The starting design is a nanobody that sits against loops and strand residues of its target, an Asp23/Gls24 family envelope stress response protein. All structures and binding effects here are computed, not measured.

Target sequence: MIERTSDPGLIAQTVALHLAGLAGVARLTAGAGAEAATYYAGGKTLGVVVRQDLVRLHIVVLELPLVGVAERVRETVQRALRALGAERPVEVVVEDVELDQLPLSLPPRIEPHIEPIITRTI

Starting nanobody: QVQLQESGGGLVQAGGSLRLSCAGSGRTSGISVMAWFRQAPGKEREFVSSILFSNGHTVYRDSVKGRFTIARDNAANAVYLQMNSLKPEDTAVYYCAADDYRTSEVYWGQGTQVTVSS

A model of the two together, with the target as the first chain:
């Protein structure tokens, strides 16, 4: 195992860059409870939690269905992790929705075996 | 899998009030968001209001803030939309929508007509 694949700061920053401007995602968020973030020298990345066994994203969503947005995020993050040699399971937590900014778009096709997203009550 | 039943539309004078209701039936346990949209003739369907079930957070289109209130029925996967100080530009078919976190489909009601006369 190479140490670059376990660098949480690099992982979190790369993941956040890949999510910037992704359709249906308003932003990453720390959530309302304990701050969801990855900490490193010189800063932090809100809304990305990097663990050895998973990466978790905390997002604000712009459109329905939530499953479609969550899967788009998961797939984007999985590709970024694969490119870094840091592949692991990805969880997506929908912290809030902001539907007032965009018209409802056609939902993307979702694979038949899509697992439910985690929606947390704070 | 989820069926939505809307009620409460009608004709009302400007400045008046209406309350719309949307009741969900079927496999409702996974509903995560319920929302109201509206569509006037010749226009695209537009967002009016939503409520996120996990935390109760509500969102409103700017043009209805302070006049409309969305609320969840505590006992059911149902919502209502209280519409006060109605204006002719609020005239539209109002649709209830529900998102179920288990599926990729948004469930829609059949719509209820709201007509505000001057």
């Amino acid at each position: 195992m190479i140490e670059r694949t376990s660098d949480p700061g690099l992982i979190a920053q790369t993941v956040a860059l890949h999510l910037a401007g992704l359709a249906g995602v308003a932003r990453l968020t720390a959530g309302a409870g304990a701050e969801a973030a990855t900490y490193y020298a010189g800063g932090k990345t809100l809304g990305v939690v990097v663990r050895q066994d998973l990466v978790r994203l905390h997002i604000v969503v712009l459109e329905l269905p939530l499953v479609g947005v969550a899967e788009r995020v998961r797939e984007t993050v999985q590709r970024a992790l694969r490119a870094l040699g840091a592949e692991r399971p990805v969880e997506v937590v929908v912290e809030d929705v902001e539907l007032d900014q965009l018209p409802l778009s056609l939902p993307p096709r979702i694979e038949p075996h899509i697992e439910p997203i985690i929606t947390r009550t704070i | 899998q989820v069926q939505l039943q809307e009620s409460g539309g009608g004709l009302v004078q400007a400045g008046g009030s209406l309350r719309l209701s949307c009741a969900g039936s079927g496999r409702t346990s996974g509903i995560s968001v319920m929302a109201w949209f509206r569509q006037a003739p010749g226009k695209e369907r537009e967002f009016v209001s939503s409520i996120l079930f996990s935390n109760g957070h509500t969102v409103y289109r700017d043009s209805v803030k302070g006049r409309f209130t969305i609320a969840r029925d505590n006992a059911a996967n149902a919502v209502y939309l209280q519409m006060n100080s109605l204006k002719p530009e609020d005239t539209a078919v109002y649709y209830c929508a529900a998102d179920d976190y288990r599926t990729s489909e948004v469930y829609w009601g059949q719509g209820t007509q709201v007509t505000v006369s001057s």

Numbering is sequential along each chain and follows no antibody scheme. The binder's Val33, in CDR1, rests on the target's Leu64, Leu66 and Val97. From CDR3, Asp99 hydrogen-bonds to the backbone of target Leu66, and Val106 covers target Leu64 and Pro65. From CDR2, Leu52 and His57 meet an acidic stretch around target Asp96, while framework Phe47 lies against target Leu99 and Asp100.

## Mutant 1: positions 33 and 59

After changing binder valine 33 to phenylalanine and valine 59 to glutamate, predicted affinity stands above that of the starting design. The pose shifts, and Phe33 keeps valine's hydrophobic partners while also reaching target Leu99. In CDR2, Glu59 replaces a marginal contact with a negative charge near target Asp96 and Glu98. The ring seems the likelier benefit, though neither substitution is isolated. This becomes the working design.

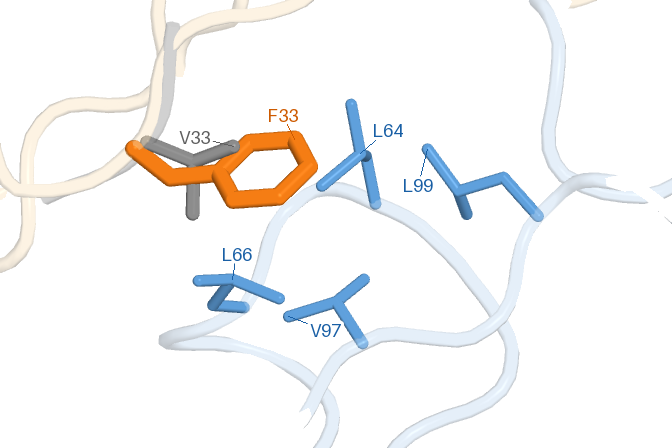
Valine 33 to phenylalanine, with the old binder overlaid on the new pose: old side chain gray, new orange, and target Leu64, Leu66, Val97 and Leu99 blue. Dashes in these pictures mark polar contacts in a single prediction; the discussion ignores those that don't recur across predictions.

## Mutant 2: positions 30 and 104

Glycine 30 to serine with serine 104 to glycine: a better predicted binder. Position 30, in CDR1, has no lasting target contact in either form, and position 104, in CDR3, only grazes target Pro65 and Val67 before and after. The pose shifts, but these contacts do not explain the gain. Both substitutions are carried forward.

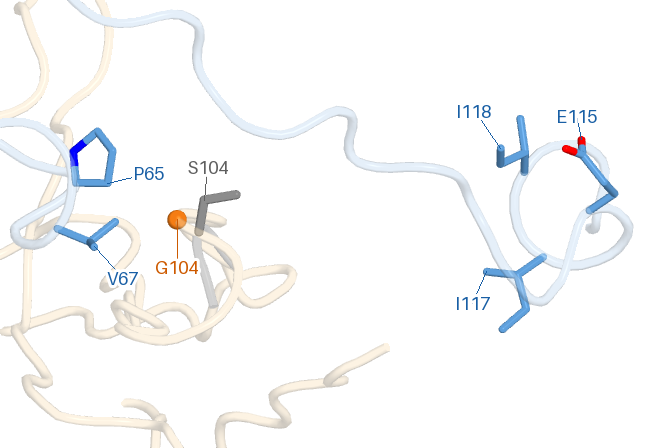
Serine 104 to glycine, with target Pro65, Val67, Glu115, Ile117 and Ile118.

## Mutant 3: position 101

For tyrosine 101 to valine, the computed verdict on binding is about neutral. Either side chain at this CDR3 position merely brushes target Val67, so the ring appears to contribute little. The pose moves somewhat, and the working design keeps tyrosine.

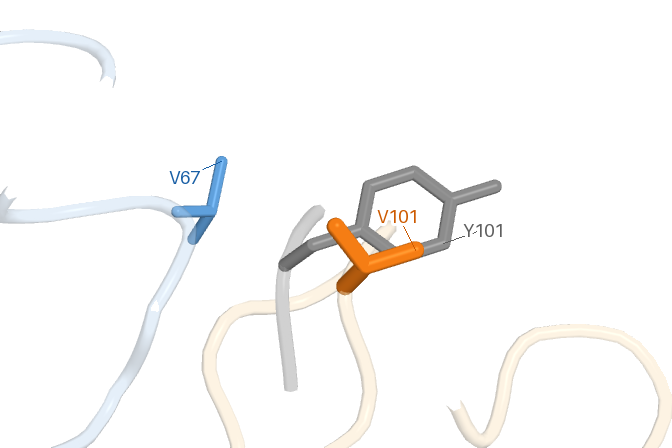
Tyrosine 101 to valine, beside target Val67.

## Mutant 4: position 99

On changing aspartate 99 to glycine, the interface is expected to become far weaker. The binder's aspartate lies against target Leu64, Pro65 and Leu66 and hydrogen-bonds to the Leu66 backbone; the mutant cannot be placed reliably on the target. Glycine has no side chain and adds flexibility, so it may both remove an anchor and loosen CDR3. Aspartate stays.

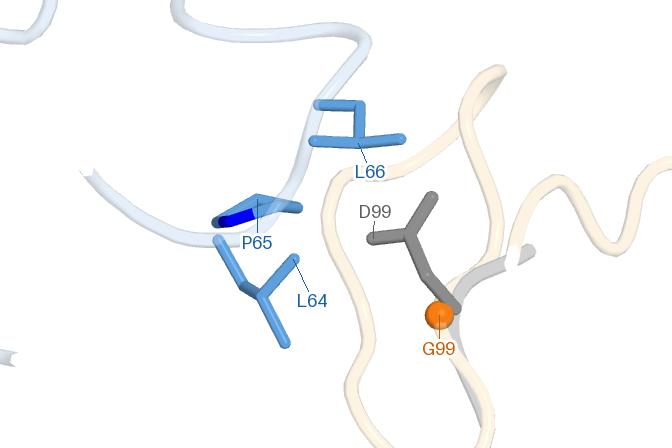
Aspartate 99 to glycine, overlaid on the earlier pose, with target Leu64, Pro65 and Leu66.

## Mutant 5: positions 33 and 54

It would seem that phenylalanine 33 to valine with serine 54 to leucine leaves predicted affinity far lower. Val33 holds only target Leu66, giving up Leu64, Val97 and Leu99, while position 54 in CDR2 still scarcely meets target Val94. Binder Leu52 also loses target Val94 and Glu95, and binder Glu59 gains a hydrogen bond to the target's Leu99 backbone but nears the like charge of Asp100. Lost hydrophobic packing is a plausible cause, although Leu54 may share the blame. Neither substitution is kept.

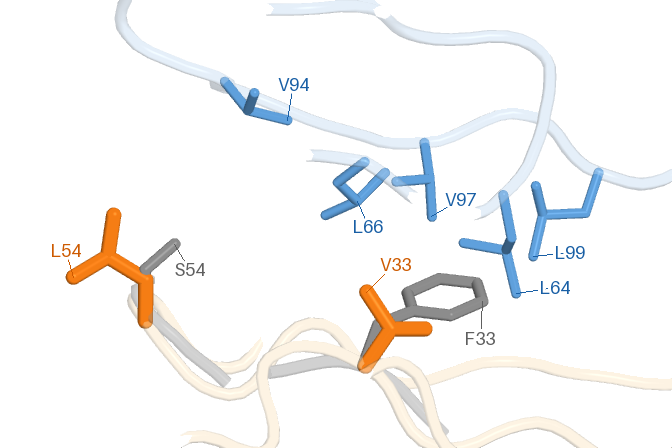
Phenylalanine 33 to valine and serine 54 to leucine, with target Leu64, Leu66, Val94, Val97 and Leu99.

## Mutant 6: position 52

Modelled affinity after leucine 52 to tyrosine stands far below that of the working design. Leucine rests on target Val94 and Glu95. Tyrosine keeps both, adds Asp96 and Val97, and hydrogen-bonds to the Val94 backbone, so the contacts alone do not account for the loss. Fitting a larger ring and stripping water from its hydroxyl may cost more than the new contacts return. Leucine remains.

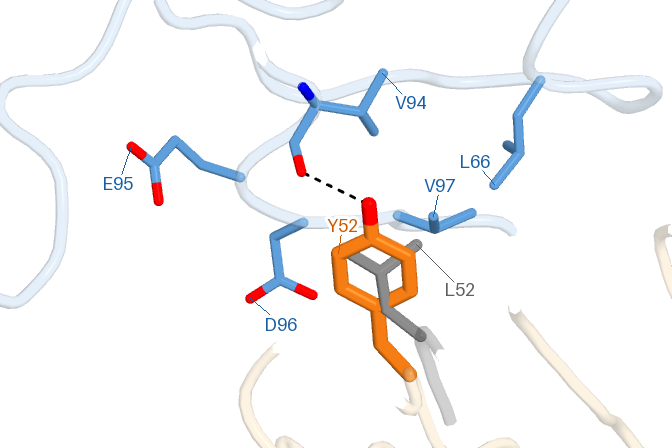
Leucine 52 to tyrosine, with target Leu66 and Val94 through Val97.

## Mutant 7: positions 57 and 59

Histidine 57 to glutamate with glutamate 59 to leucine: a much worse binder, by prediction. Both original CDR2 residues touch target Asp96, the histidine also hydrogen-bonding to it, and the mutant has no dependable pose. Glu57 would face that aspartate with a like charge, which could outweigh any relief from removing the acid at position 59. The effects cannot be separated, and the pair is dropped.

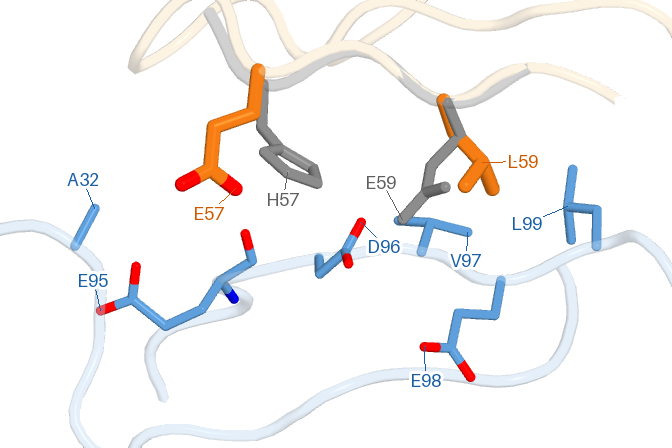
Histidine 57 to glutamate and glutamate 59 to leucine, overlaid on the earlier pose, with target Glu95 through Leu99.

## Mutant 8: position 57

For histidine 57 to lysine, the predicted verdict is favorable. Lysine stays against target Asp96 but loses histidine's hydrogen bond, and no salt bridge appears in the model. A positive charge may still suit this acidic stretch, since electrostatic attraction acts beyond hydrogen-bonding distance. Lys57 joins the working design.

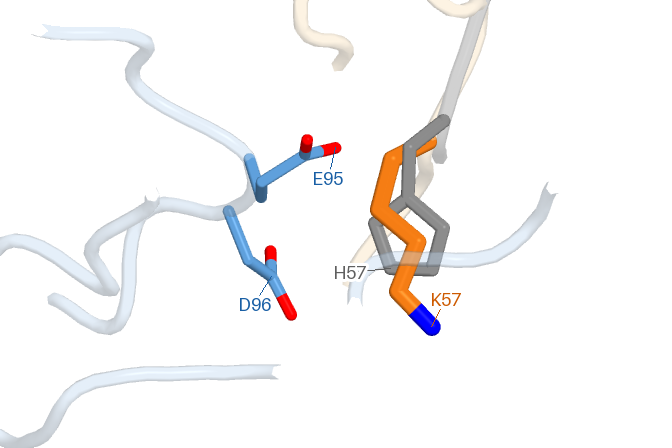
Histidine 57 to lysine, beside target Glu95 and Asp96.

## Mutant 9: position 52

With leucine 52 changed to histidine, the interface is predicted to become far weaker. Leucine's contact with target Val94 and Glu95 gives way to a complex with no trustworthy arrangement. Taken with the tyrosine result, this suggests that the site prefers an aliphatic side chain to a flat ring bearing polar atoms. Leucine is retained.

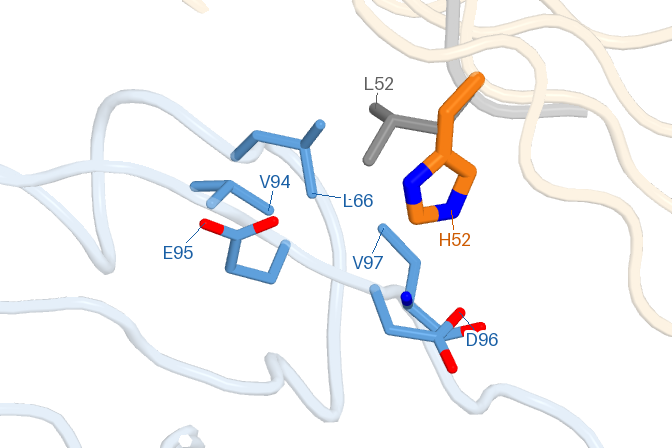
Leucine 52 to histidine, overlaid on the earlier pose, with target Leu66 and Val94 through Val97.

## Mutant 10: positions 54 and 99

Serine 54 to histidine with aspartate 99 to threonine appears to leave computed affinity much lower. Ser54 only skims target Val94, whereas Asp99 contacts target Leu64 and bonds to the Leu66 backbone. No reliable pose emerges for the mutant. Threonine, branched and uncharged, may be unable to reproduce that bond, which would agree with the glycine result, but His54 could also interfere. Neither is adopted.

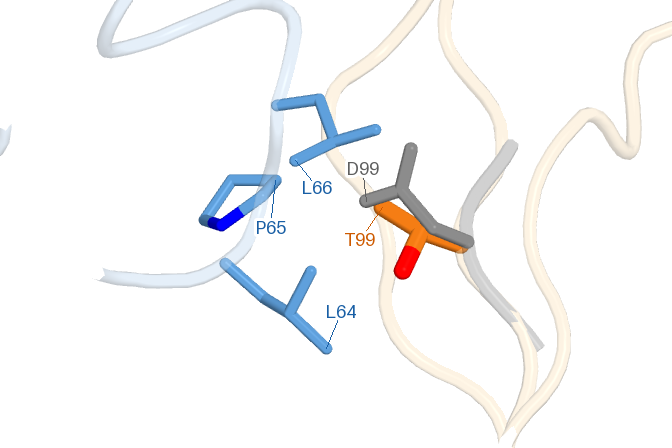
Aspartate 99 to threonine, overlaid on the earlier pose, with target Leu64, Pro65 and Leu66.

## Mutant 11: positions 50 and 52

After serine 50 to aspartate and leucine 52 to arginine, expected affinity stands far below that of the working design. In CDR2, Ser50 lightly touches target Val97 and Leu52 lies on target Val94 and Glu95; the mutant's placement is uncertain. Arginine might seem suited to an acidic region, but both new charges would sit near target valines, where shedding water is probably costly. The working design is unchanged.

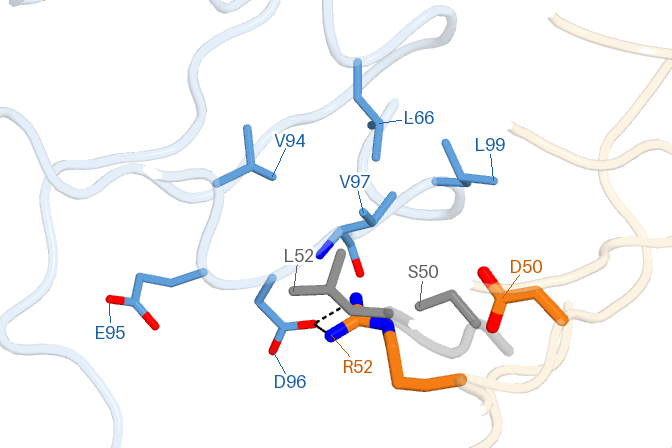
Serine 50 to aspartate and leucine 52 to arginine, with target Leu66, Val94 through Val97, and Leu99.

## Mutant 12: positions 33 and 99

Phenylalanine 33 to asparagine with aspartate 99 to leucine: a far poorer binder in the model. Both original residues converge on target Leu64 and Leu66, and no convincing pose is found after the exchange. Asparagine offers a small polar group to a hydrophobic patch, while leucine's side chain cannot hydrogen-bond to the target backbone. Either could explain the loss, and both are discarded.

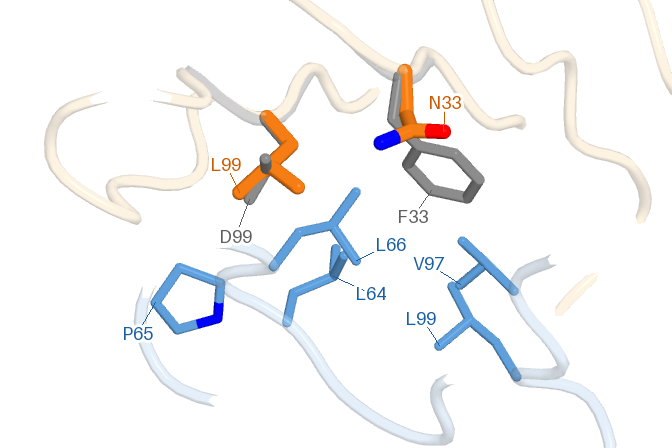
Phenylalanine 33 to asparagine and aspartate 99 to leucine, overlaid on the earlier pose, with target Leu64, Pro65, Leu66, Val97 and Leu99.

## Mutant 13: positions 33 and 57

For phenylalanine 33 to tyrosine with lysine 57 to arginine, the modelled verdict is roughly neutral. Despite a shift in pose, Tyr33 meets the same target residues as phenylalanine, and Arg57 adds a salt bridge to the existing contact with target Asp96. Preserving a ring and a positive charge may be what matters, although opposing effects could be cancelling. The working design keeps Phe33 and Lys57.

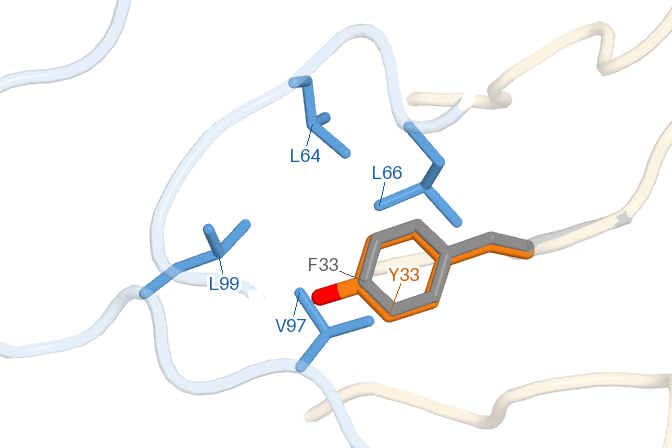
Phenylalanine 33 to tyrosine, with target Leu64, Leu66, Val97 and Leu99.

## Mutant 14: positions 33 and 50

Under phenylalanine 33 to methionine and serine 50 to arginine, the interface is expected to weaken greatly. Met33 retains target Leu64 and Leu99 but loses Leu66 and Val97. Where serine made little contact, Arg50 forms a salt bridge with target Asp96 and a hydrogen bond to the Val97 backbone. However, the pose shifts: binder Leu52 slides from target Val94 and Glu95 to Asp96 and Val97, and binder Phe37 leaves target Leu99. The new polar bonds apparently cannot offset the disturbed packing, and neither substitution is kept.

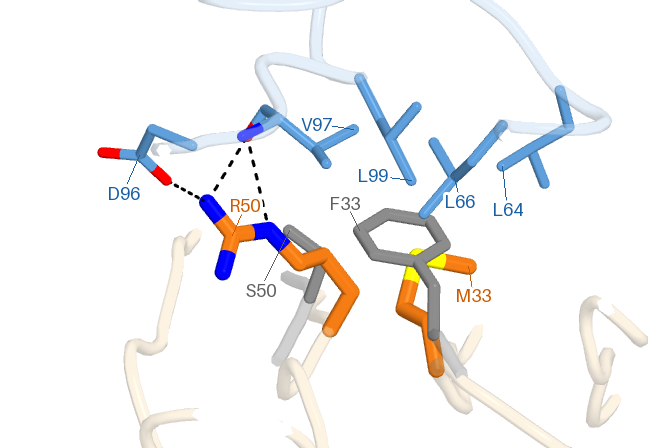
Phenylalanine 33 to methionine and serine 50 to arginine, with target Leu64, Leu66, Asp96, Val97 and Leu99.

## Mutant 15: positions 54 and 104

It would seem that serine 54 to tyrosine with glycine 104 to valine leaves predicted affinity far lower. In a shifted pose, Tyr54 trades serine's glancing contact with target Val94 for Val93 and Arg120. Position 104 stays at the fringe of target Pro65 and Val67. The contacts offer no clear cause, though added bulk may reshape either loop. Both substitutions are set aside.

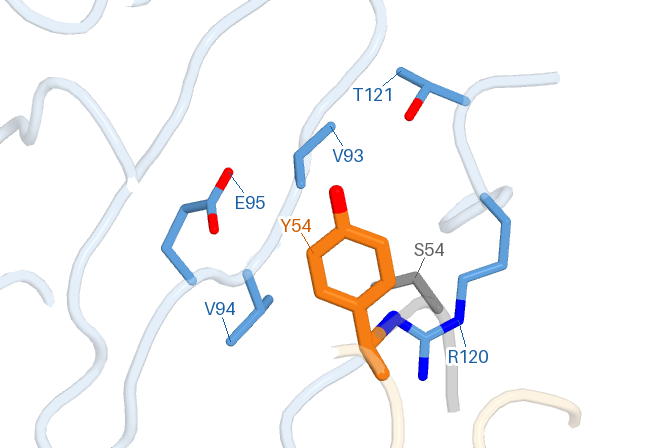
Serine 54 to tyrosine, with target Val93, Val94, Glu95, Arg120 and Thr121.

## Mutant 16: positions 33 and 101

Computed affinity after phenylalanine 33 to tryptophan and tyrosine 101 to phenylalanine stands below that of the working design. The nanobody adopts a different pose: Trp33 leaves the patch around target Leu66 for Leu17 and Ala20, and position 101 moves from the edge of target Val67 to Gly42 and Gly43. Tryptophan may be too large for the original site, though its effect is not isolated. Neither substitution is carried forward.

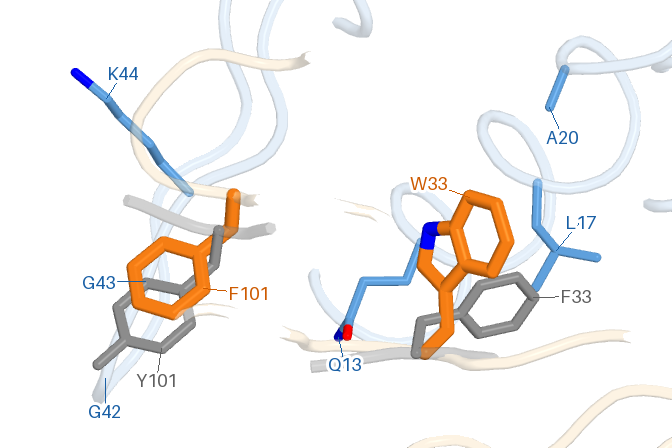
Phenylalanine 33 to tryptophan and tyrosine 101 to phenylalanine, with the old binder overlaid on the new pose near target Leu17, Ala20, Gly42 and Gly43.

## The resulting design

The best design overall is mutant 8: QVQLQESGGGLVQAGGSLRLSCAGSGRTSSISFMAWFRQAPGKEREFVSSILFSNGKTEYRDSVKGRFTIARDNAANAVYLQMNSLKPEDTAVYYCAADDYRTGEVYWGQGTQVTVSS

It differs from the start by Ser30, Phe33, Lys57, Glu59 and Gly104, and is predicted to bind far better, through a confidently modelled interface.

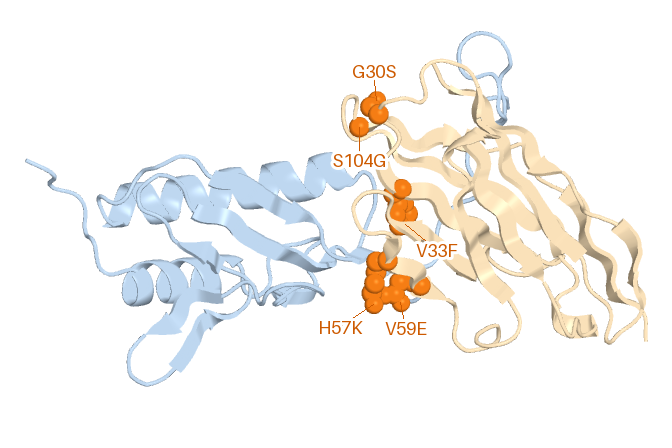
The whole final complex, with the target pale blue, the binder pale orange and the side chains that differ from the start as orange spheres.

## What the target asks of a binder

The predictions favor a phenyl-sized aromatic ring at binder position 33, spanning target Leu64, Leu66, Val97 and Leu99, and aspartate at binder position 99, bonded to the target's Leu66 backbone. In CDR2 they favor leucine at 52, against target Val94 and Glu95, and a positive side chain at 57, beside target Asp96. Binder Phe37, Phe47, Val106 and Trp108 supply the surrounding hydrophobic contact, and binder Asn55 bonds to the target's Glu95 backbone, though none of these is tested by substitution.

The predictions argue most directly against polar rings at binder position 52 and glycine at 99. Paired substitutions also caution against a non-aromatic or oversized residue at 33, an acid at 57, charge at 50 or 52, and bulk at 54 or 104. Throughout, they favor preserving the hydrophobic fit and the backbone anchor over adding polar bonds that disturb them.